# Nanobody design against sirohydrochlorin cobaltochelatase

The target is sirohydrochlorin cobaltochelatase from Planctomycetaceae.

Target sequence: MSVAVLLIAHGSRRNAANHDLVLLADEIRRIGRYAIIEVSYLELTEPTIDQGGRSCVAAGATEVLMMPYFLSAGVHVVEDLQKHRRQLTEEFPNTQFQLCPPLGLHPLMAEIVLARLEEGQQAAVE

Starting nanobody, numbered sequentially along the chain: QVQLQESGGGLVQAGGSLRLSCAASGSISGFNVMGWYRQAPGKQRELLASIIRSLPPYYADSVKDRFTISRDNAKNTVYLQINSLKPEDTAVYYCNSFEISLYTPGDDYWGQGTQVTVSS

Predicted structure:
């Protein structure tokens, strides 16, 4: 019995932009609350969401939490993510796939913004 | 450079309690993860509890009703209260700390461990 995290970014042709998700996955893995952590991209690069979902199941997951690494998701993006969730559920009927809300309006986002503002002010002190 | 030292382990009868301490001797950046792990012989090390920033403490399902993690920032010390102990809790208990850093290789700090042995 194991819960996996499938991180999902939009994807970019620029590898540097895609690398941020890998760094985040490594830190979440170090925290150690989830044994299976995979990265995936909605478009433009691999692994795709379906590839990432299959990797979670291959690693032994019985539940997969699909976590969109987006500040917000428009209607079309939400529909695309739900389509992938349904397709993975049909392919793996013994595995639960759950779509998490994007980062968006989580209360901790205000703390993140304040921290970034402080960093900006510290750089200006020089 | 952070050094961690666990204490408070020992031999205890089933149903008993111990309080484990983890004292940190160096500077820790403000957003460290502090955690307790255990490892029994022949088993993988498992995360028991952790504190991250302002989030509620985390507990593994196996211990969440018996173990309590707490932090004393003035003493730079993390505690694990372990109650209602069972023979299967017998293990070496480790404290761990690290700074979350996305662009720099992470520095993990581990103590040497404290043995907890629970007799039936």
């Amino acid at each position: 019995m194991s819960v996996a995290v499938l991180l999902i970014a939009h994807g970019s042709r620029r590898n540097a932009a895609n690398h941020d998700l890998v760094l985040l996955a490594d830190e979440i893995r170090r925290i150690g609350r989830y044994a299976i952590i995979e990265v995936s991209y909605l478009e433009l690069t691999e692994p795709t969401i379906d590839q990432g979902g299959r990797s979670c199941v291959a690693a032994g997951a019985t539940e997969v939490l699909m976590m969109p690494y987006f500040l917000s998701a428009g209607v079309h993006v939400v529909e695309d993510l739900q389509k992938h969730r349904r397709q993975l559920t049909e392919e793996f009927p013994n595995t639960q796939f759950q779509l998490c809300p994007p980062l968006g309006l989580h209360p901790l986002m205000a703390e993140i913004v304040l921290a970034r503002l402080e960093e900006g002010q510290q750089a200006a002190v020089e | 450079q952070v050094q961690l030292q666990e204490s408070g382990g020992g031999l205890v009868q089933a149903g008993g309690s111990l309080r484990l301490s983890c004292a940190a001797s160096g500077s820790i950046s403000g957003f460290n993860v502090m955690g307790w792990y255990r490892q029994a012989p022949g088993k993988q090390r498992e995360l028991l509890a952790s504190i991250i920033r302002s989030l509620p403490p985390y507990y593994a399902d196996s211990v969440k009703d018996r173990f309590t993690i707490s932090r004393d920032n003035a003493k730079n010390t993390v505690y694990l209260q372990i109650n209602s102990l069972k023979p299967e809790d017998t293990a070496v208990y480790y404290c761990n700390s690290f700074e979350i850093s996305l662009y720099t290789p992470g520095d993990d700090y581990w103590g040497q461990g404290t043995q907890v042995t629970v007799s039936s």

Nothing here is measured: the structures are computed, and every statement about binding is inferred from them.

## Around target R30 and R33

The first candidate carries the nanobody mutations Y58K and F98L, and predicted affinity decreases. In the starting design, Y58 in CDR2 lies against target R33, while F98 in CDR3 covers target R30 and I31. The candidate has no reliable pose to inspect, but it removes both rings and may put a positive charge beside an arginine. The starting design remains the parent.

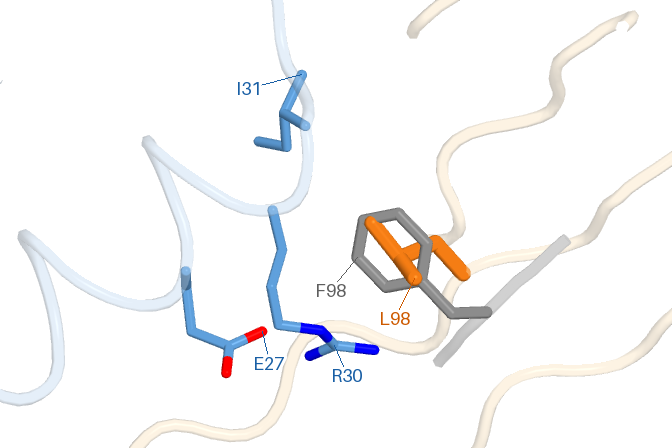
F98L with target E27, R30 and I31, showing the old side chain in gray, the new one in orange and the target's residues in blue. Throughout, dashed lines are the polar contacts of just the one model drawn; some don't hold up in repeat predictions, and the text doesn't count them.

Y58I with L102S gives a predicted loss, again without a dependable pose. The parent's L102, in CDR3, rests on L23, L24 and E27 of a target helix. Serine is probably too small and polar to cover those leucines, although losing the ring at 58 could matter as much.

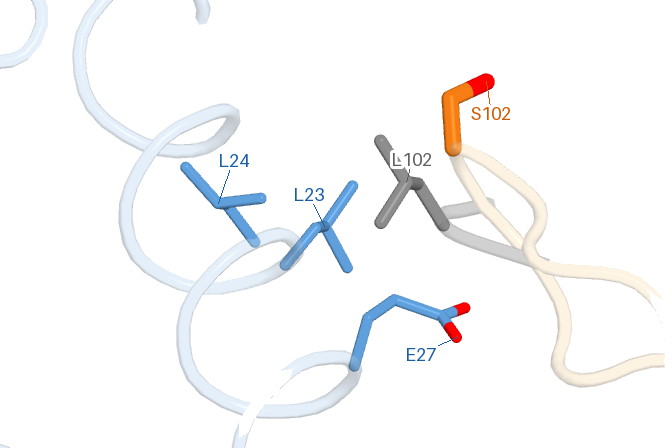
L102S with target L23, L24 and E27.

With S50N and D108Q, predicted affinity increases. S50 in CDR2 hydrogen-bonds to target R33. The longer asparagine keeps that bond and also reaches the backbone of target I31, and a backbone hydrogen bond to R33 appears. In CDR3, Q108 gives up the aspartate's salt bridge and only grazes target R30. The richer network at 50 is the likelier source of the gain, and this candidate becomes the parent.

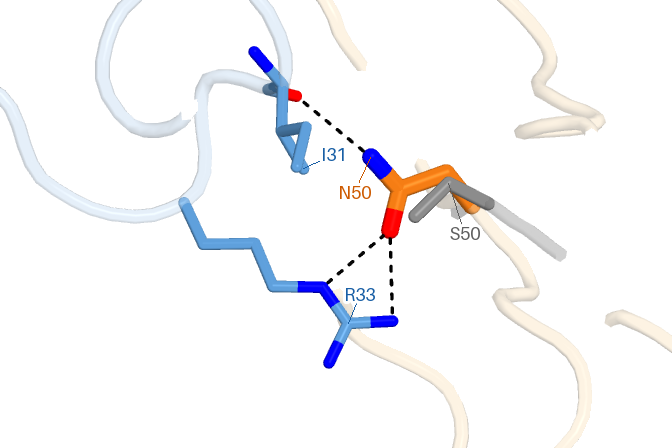
S50N with target I31 and R33.

## CDR2 and the approach to target E111

S54R and L55M leave predicted affinity essentially unchanged. R54 keeps the serine's contact with target L108 and forms a salt bridge with target E111, but neighbouring R53 loses its own bridge to that glutamate, so one arginine seems simply to replace the other. M55 skims target R33 as the leucine does. Neither mutation is kept.

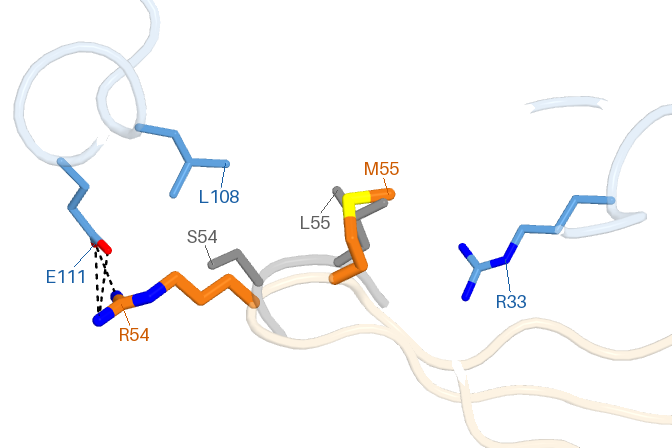
S54R and L55M with target R33, L108 and E111.

A predicted loss follows R53M and F98S. Methionine cannot maintain the salt bridge to target E111, and serine leaves target I31 and scarcely reaches R30. Elsewhere in CDR3, S101 and G106 lose their backbone hydrogen bonds to target E27 and R30, which suggests that the ring at 98 helps seat the loop.

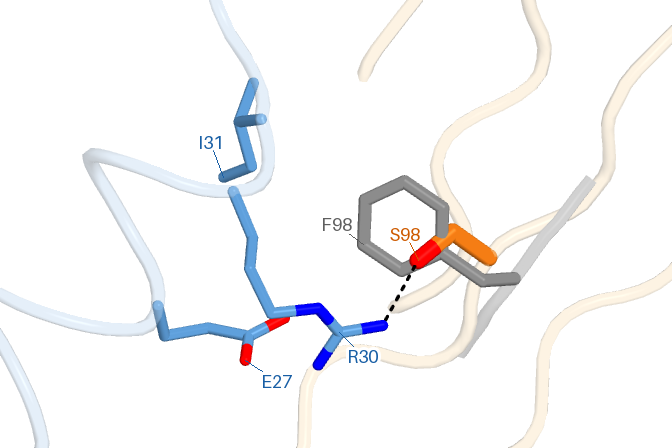
F98S with target E27, R30 and I31.

Predicted affinity also decreases with N50S and F98K. Serine still bonds to target R33 but misses the backbone of I31. Lysine lies along target R30, like charge against like, without covering I31. The nanobody's V33 picks up contact with I31, but I52 loses it, so both mutations may weaken the hold on this one target residue.

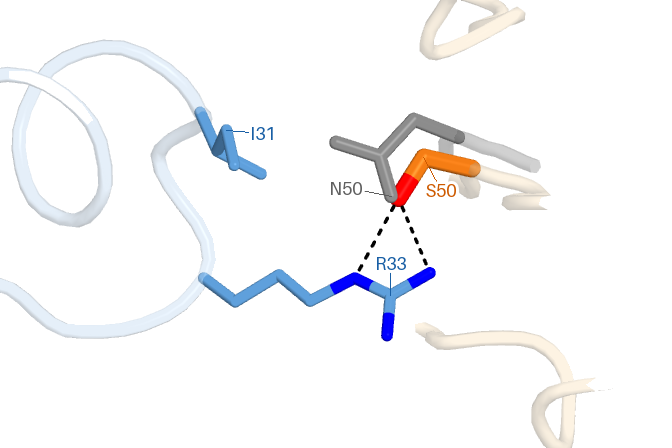
N50S with target I31 and R33.

## CDR3 on the target helix, with position 50

Y103P and G106S, both in CDR3, bring a predicted gain. Proline makes less contact with target L23 than the tyrosine, S106 preserves the backbone hydrogen bond to target R30, and the nanobody's P105 now settles against R30. Proline and serine both restrict the backbone more than the residues they replace, so a better-organized loop is a plausible cause. The candidate becomes the parent, even though R53 loses its salt bridge to target E111.

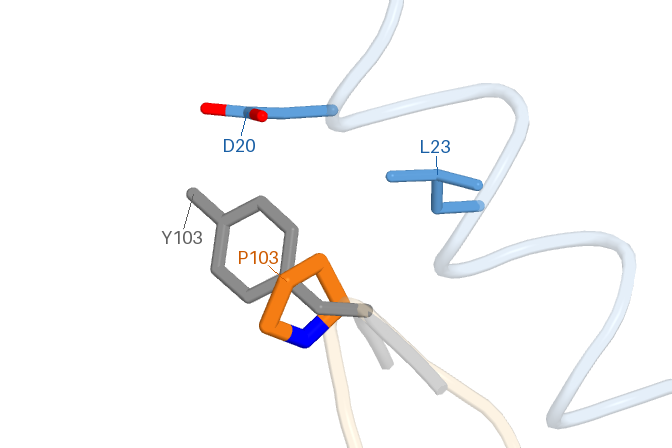
Y103P with target D20 and L23.

For N50L with L102I, predicted affinity decreases sharply, and no trustworthy pose emerges. Leucine is about the size of asparagine, but its side chain cannot hydrogen-bond to target I31 or R33. Isoleucine is a milder change against target L23, L24 and E27, though this candidate cannot separate the two effects.

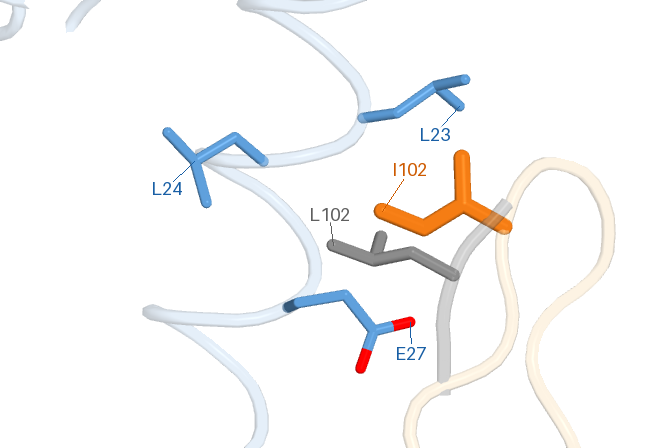
L102I with target L23, L24 and E27.

The pair N50Q and I100F gives a predicted loss. Glutamine still bonds to target R33 and the I31 backbone, but the backbone bond and packing with R33 disappear. Nearby, P56 loses its backbone bond to R33 and framework L47 leaves target G32, as though the extra methylene pushes the surfaces apart. In CDR3, F100 touches target E27 and I31 just as isoleucine does.

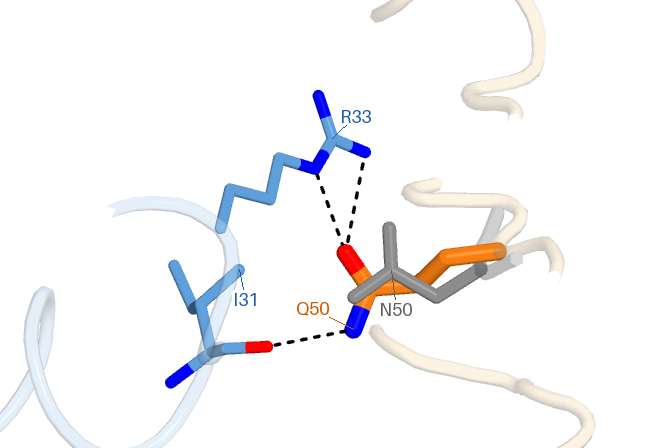
N50Q with target I31 and R33.

Combining N50S, I52F, F98Y and Q108D produces a large predicted loss. S50 bonds only to the target I31 backbone, and F52 keeps I31 but loses R33, so CDR2 gives up much of its hold on that arginine. S101 and P105 also lose their contacts with target E27 and R30. New polar contacts evidently do not compensate: Y98 bonds to the backbone of target R30 and I31, D108 bridges to R30, and R53 regains target E111.

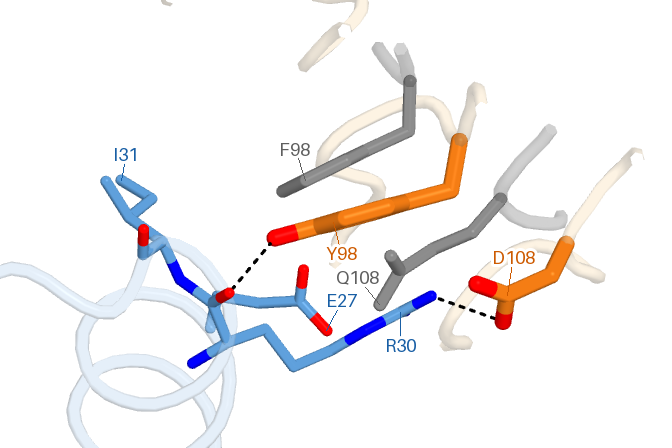
F98Y and Q108D with target E27, R30 and I31.

Predicted affinity decreases steeply with L102Y and P103L. Y102 meets the same target L23, L24 and E27, while L103 makes no lasting contact. S106 gains a hydrogen bond to target R30, but S101 loses its bond to E27, and both N50 and P56 lose contacts with R33. A bulkier tip without its proline may shift the whole nanobody.

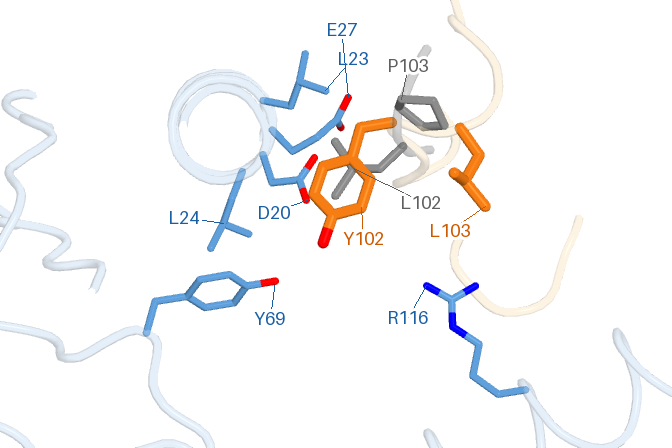
L102Y and P103L with target D20, L23, L24, E27, Y69 and R116.

## The CDR2 surface facing target R33

P56A with Y58P results in a predicted loss. A56 merely brushes target R33 where the proline's backbone accepts a hydrogen bond, and P58 has no steady contact. R53 recovers its bridge to target E111 without rescuing the candidate. This is consistent with R33 favoring a flat ring alongside it.

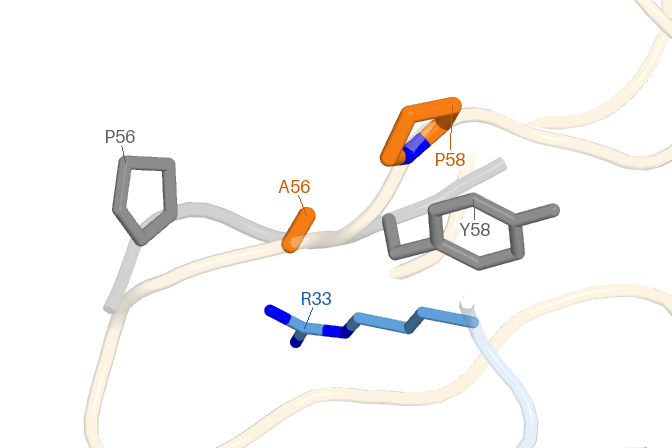
Y58P and P56A with target R33.

N50F, I100V, L102N and P105I together cause a large predicted loss, and the pose is too uncertain to read. Phenylalanine puts a bulky nonpolar group where N50 bonds to target I31 and R33. The other mutations alter the CDR3 packing on target L23, L24, E27, R30 and I31, so no single one can be blamed.

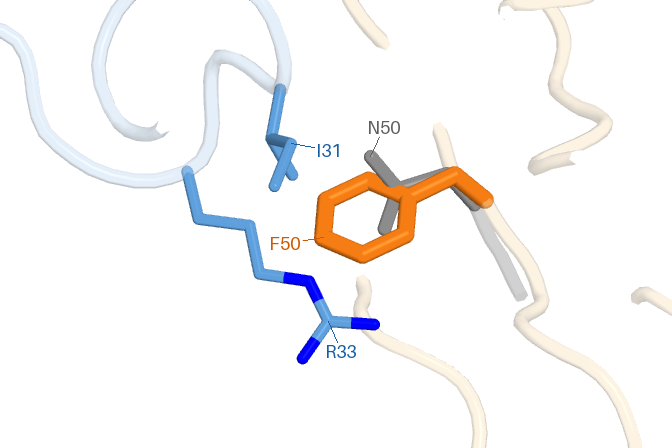
N50F, laid onto the parent's pose, with target I31 and R33.

With N50D and F98Y, predicted affinity decreases. Aspartate forms a salt bridge with target R33, but it has no side-chain donor for the I31 backbone, and the asparagine's network is lost. Y98 only lightly touches target E27, R30 and I31, and the backbone bonds from P56 and S101 disappear. Charge pairing at 50 does not appear to make up for the looser fit.

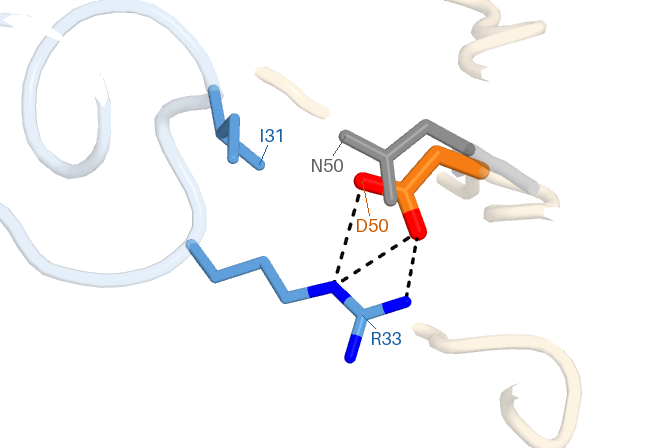
N50D with target I31 and R33.

Y58F and D107P yield a predicted gain. F58 lies against target R33 as the tyrosine does, so the hydroxyl seems dispensable. P107 gives up the aspartate's faint contact with target R30, and P56 loses its backbone bond to R33. The contacts do not explain the gain, though proline may stiffen CDR3. Both mutations are carried forward.

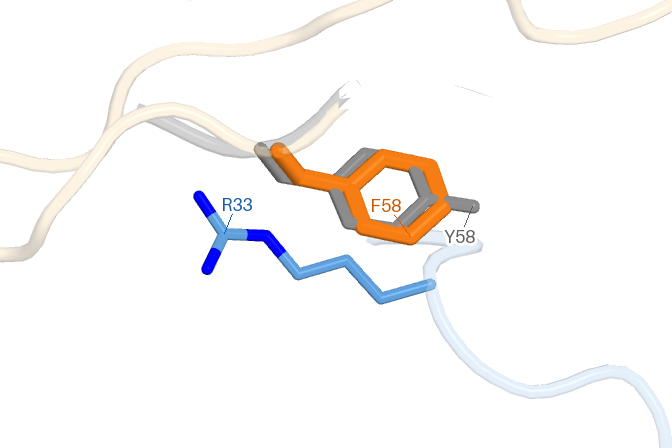
Y58F with target R33.

## The CDR3 tip and the interface rim

Predicted affinity holds about level with L55V and L102I, and the parent stays. V55 remains at the fringe of target R33, and P56 regains its backbone bond there. I102 keeps target L24 and E27 while letting go of L23. Its tolerance here points to N50L as the likelier cause of the earlier loss with N50L and L102I.

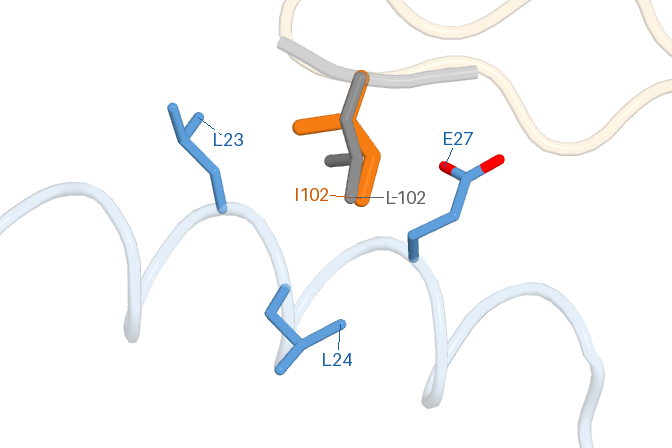
L102I with target L23, L24 and E27.

I100V with L102H leads to a large predicted loss. The shorter valine keeps target E27 but no longer reaches I31, histidine loses target L24, and S101 loses its backbone bond to E27. Less nonpolar cover on the helix is a likely reason, with the share of each mutation unresolved.

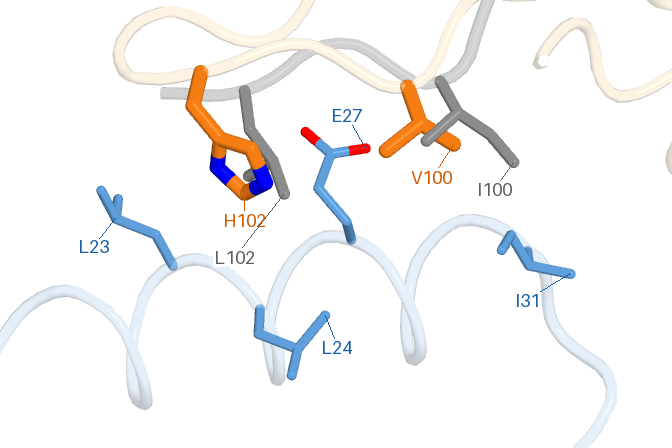
L102H and I100V with target L23, L24, E27 and I31.

With G30K, R53G, T104D and Q108D, predicted affinity increases. K30 in CDR1 reaches target E111, which the glycine does not touch, and takes over the salt bridge that R53G removes. D108 restores the bridge to target R30, while D104, like the threonine, has no steady contact. P56 regains its bond to target R33, and P105 leaves R30. Pairing both target charges while keeping N50 and F98 may explain the gain, though no mutation is isolated. All four are kept.

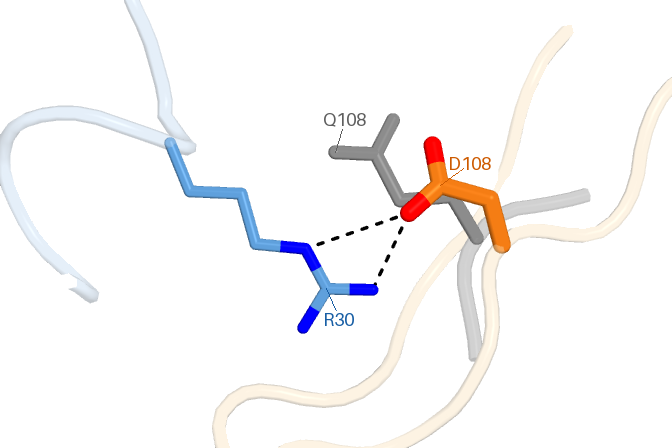
Q108D with target R30.

## What the target wants from a binder

This last candidate is the best overall, with a confidently modelled interface and a large predicted gain over the start. It carries G30K, S50N, R53G, Y58F, Y103P, T104D, G106S and D107P, with position 108 back at its original aspartate.

Final nanobody: QVQLQESGGGLVQAGGSLRLSCAASGSISKFNVMGWYRQAPGKQRELLANIIGSLPPFYADSVKDRFTISRDNAKNTVYLQINSLKPEDTAVYYCNSFEISLPDPSPDYWGQGTQVTVSS

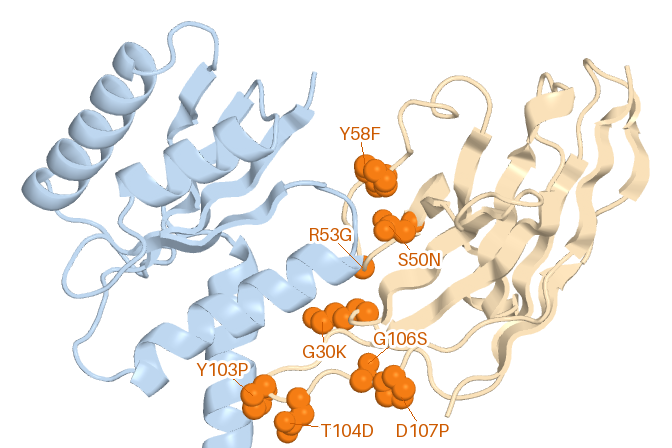
The whole final complex, with the target in pale blue, the nanobody in pale orange and the side chains that differ from the start as orange spheres.

The predictions favor a close fit to the target's helix end and adjoining loop, from R30 to R33. Asparagine at nanobody position 50 has the length and the donor and acceptor groups to bond with both R33 and the I31 backbone. Around it, the favored residues are I52 against I31 and R33, an aromatic ring at 58 beside R33, and phenylalanine at 98 over R30 and I31.

Along the target helix, the predictions favor aliphatic side chains: isoleucine at 100 against I31, and leucine or isoleucine at 102 against the patch formed by L23 and L24. The backbones of S101 and S106 bond to target E27 and R30, and prolines at 103 and 107 may help hold that loop shape. At the rim, K30 and D108 complement target E111 and R30, although salt bridges alone do not track predicted affinity.

The changes to avoid, all tested alongside other mutations, are replacing N50 or F98, removing the ring at 58, and placing a polar or aromatic side chain at 102.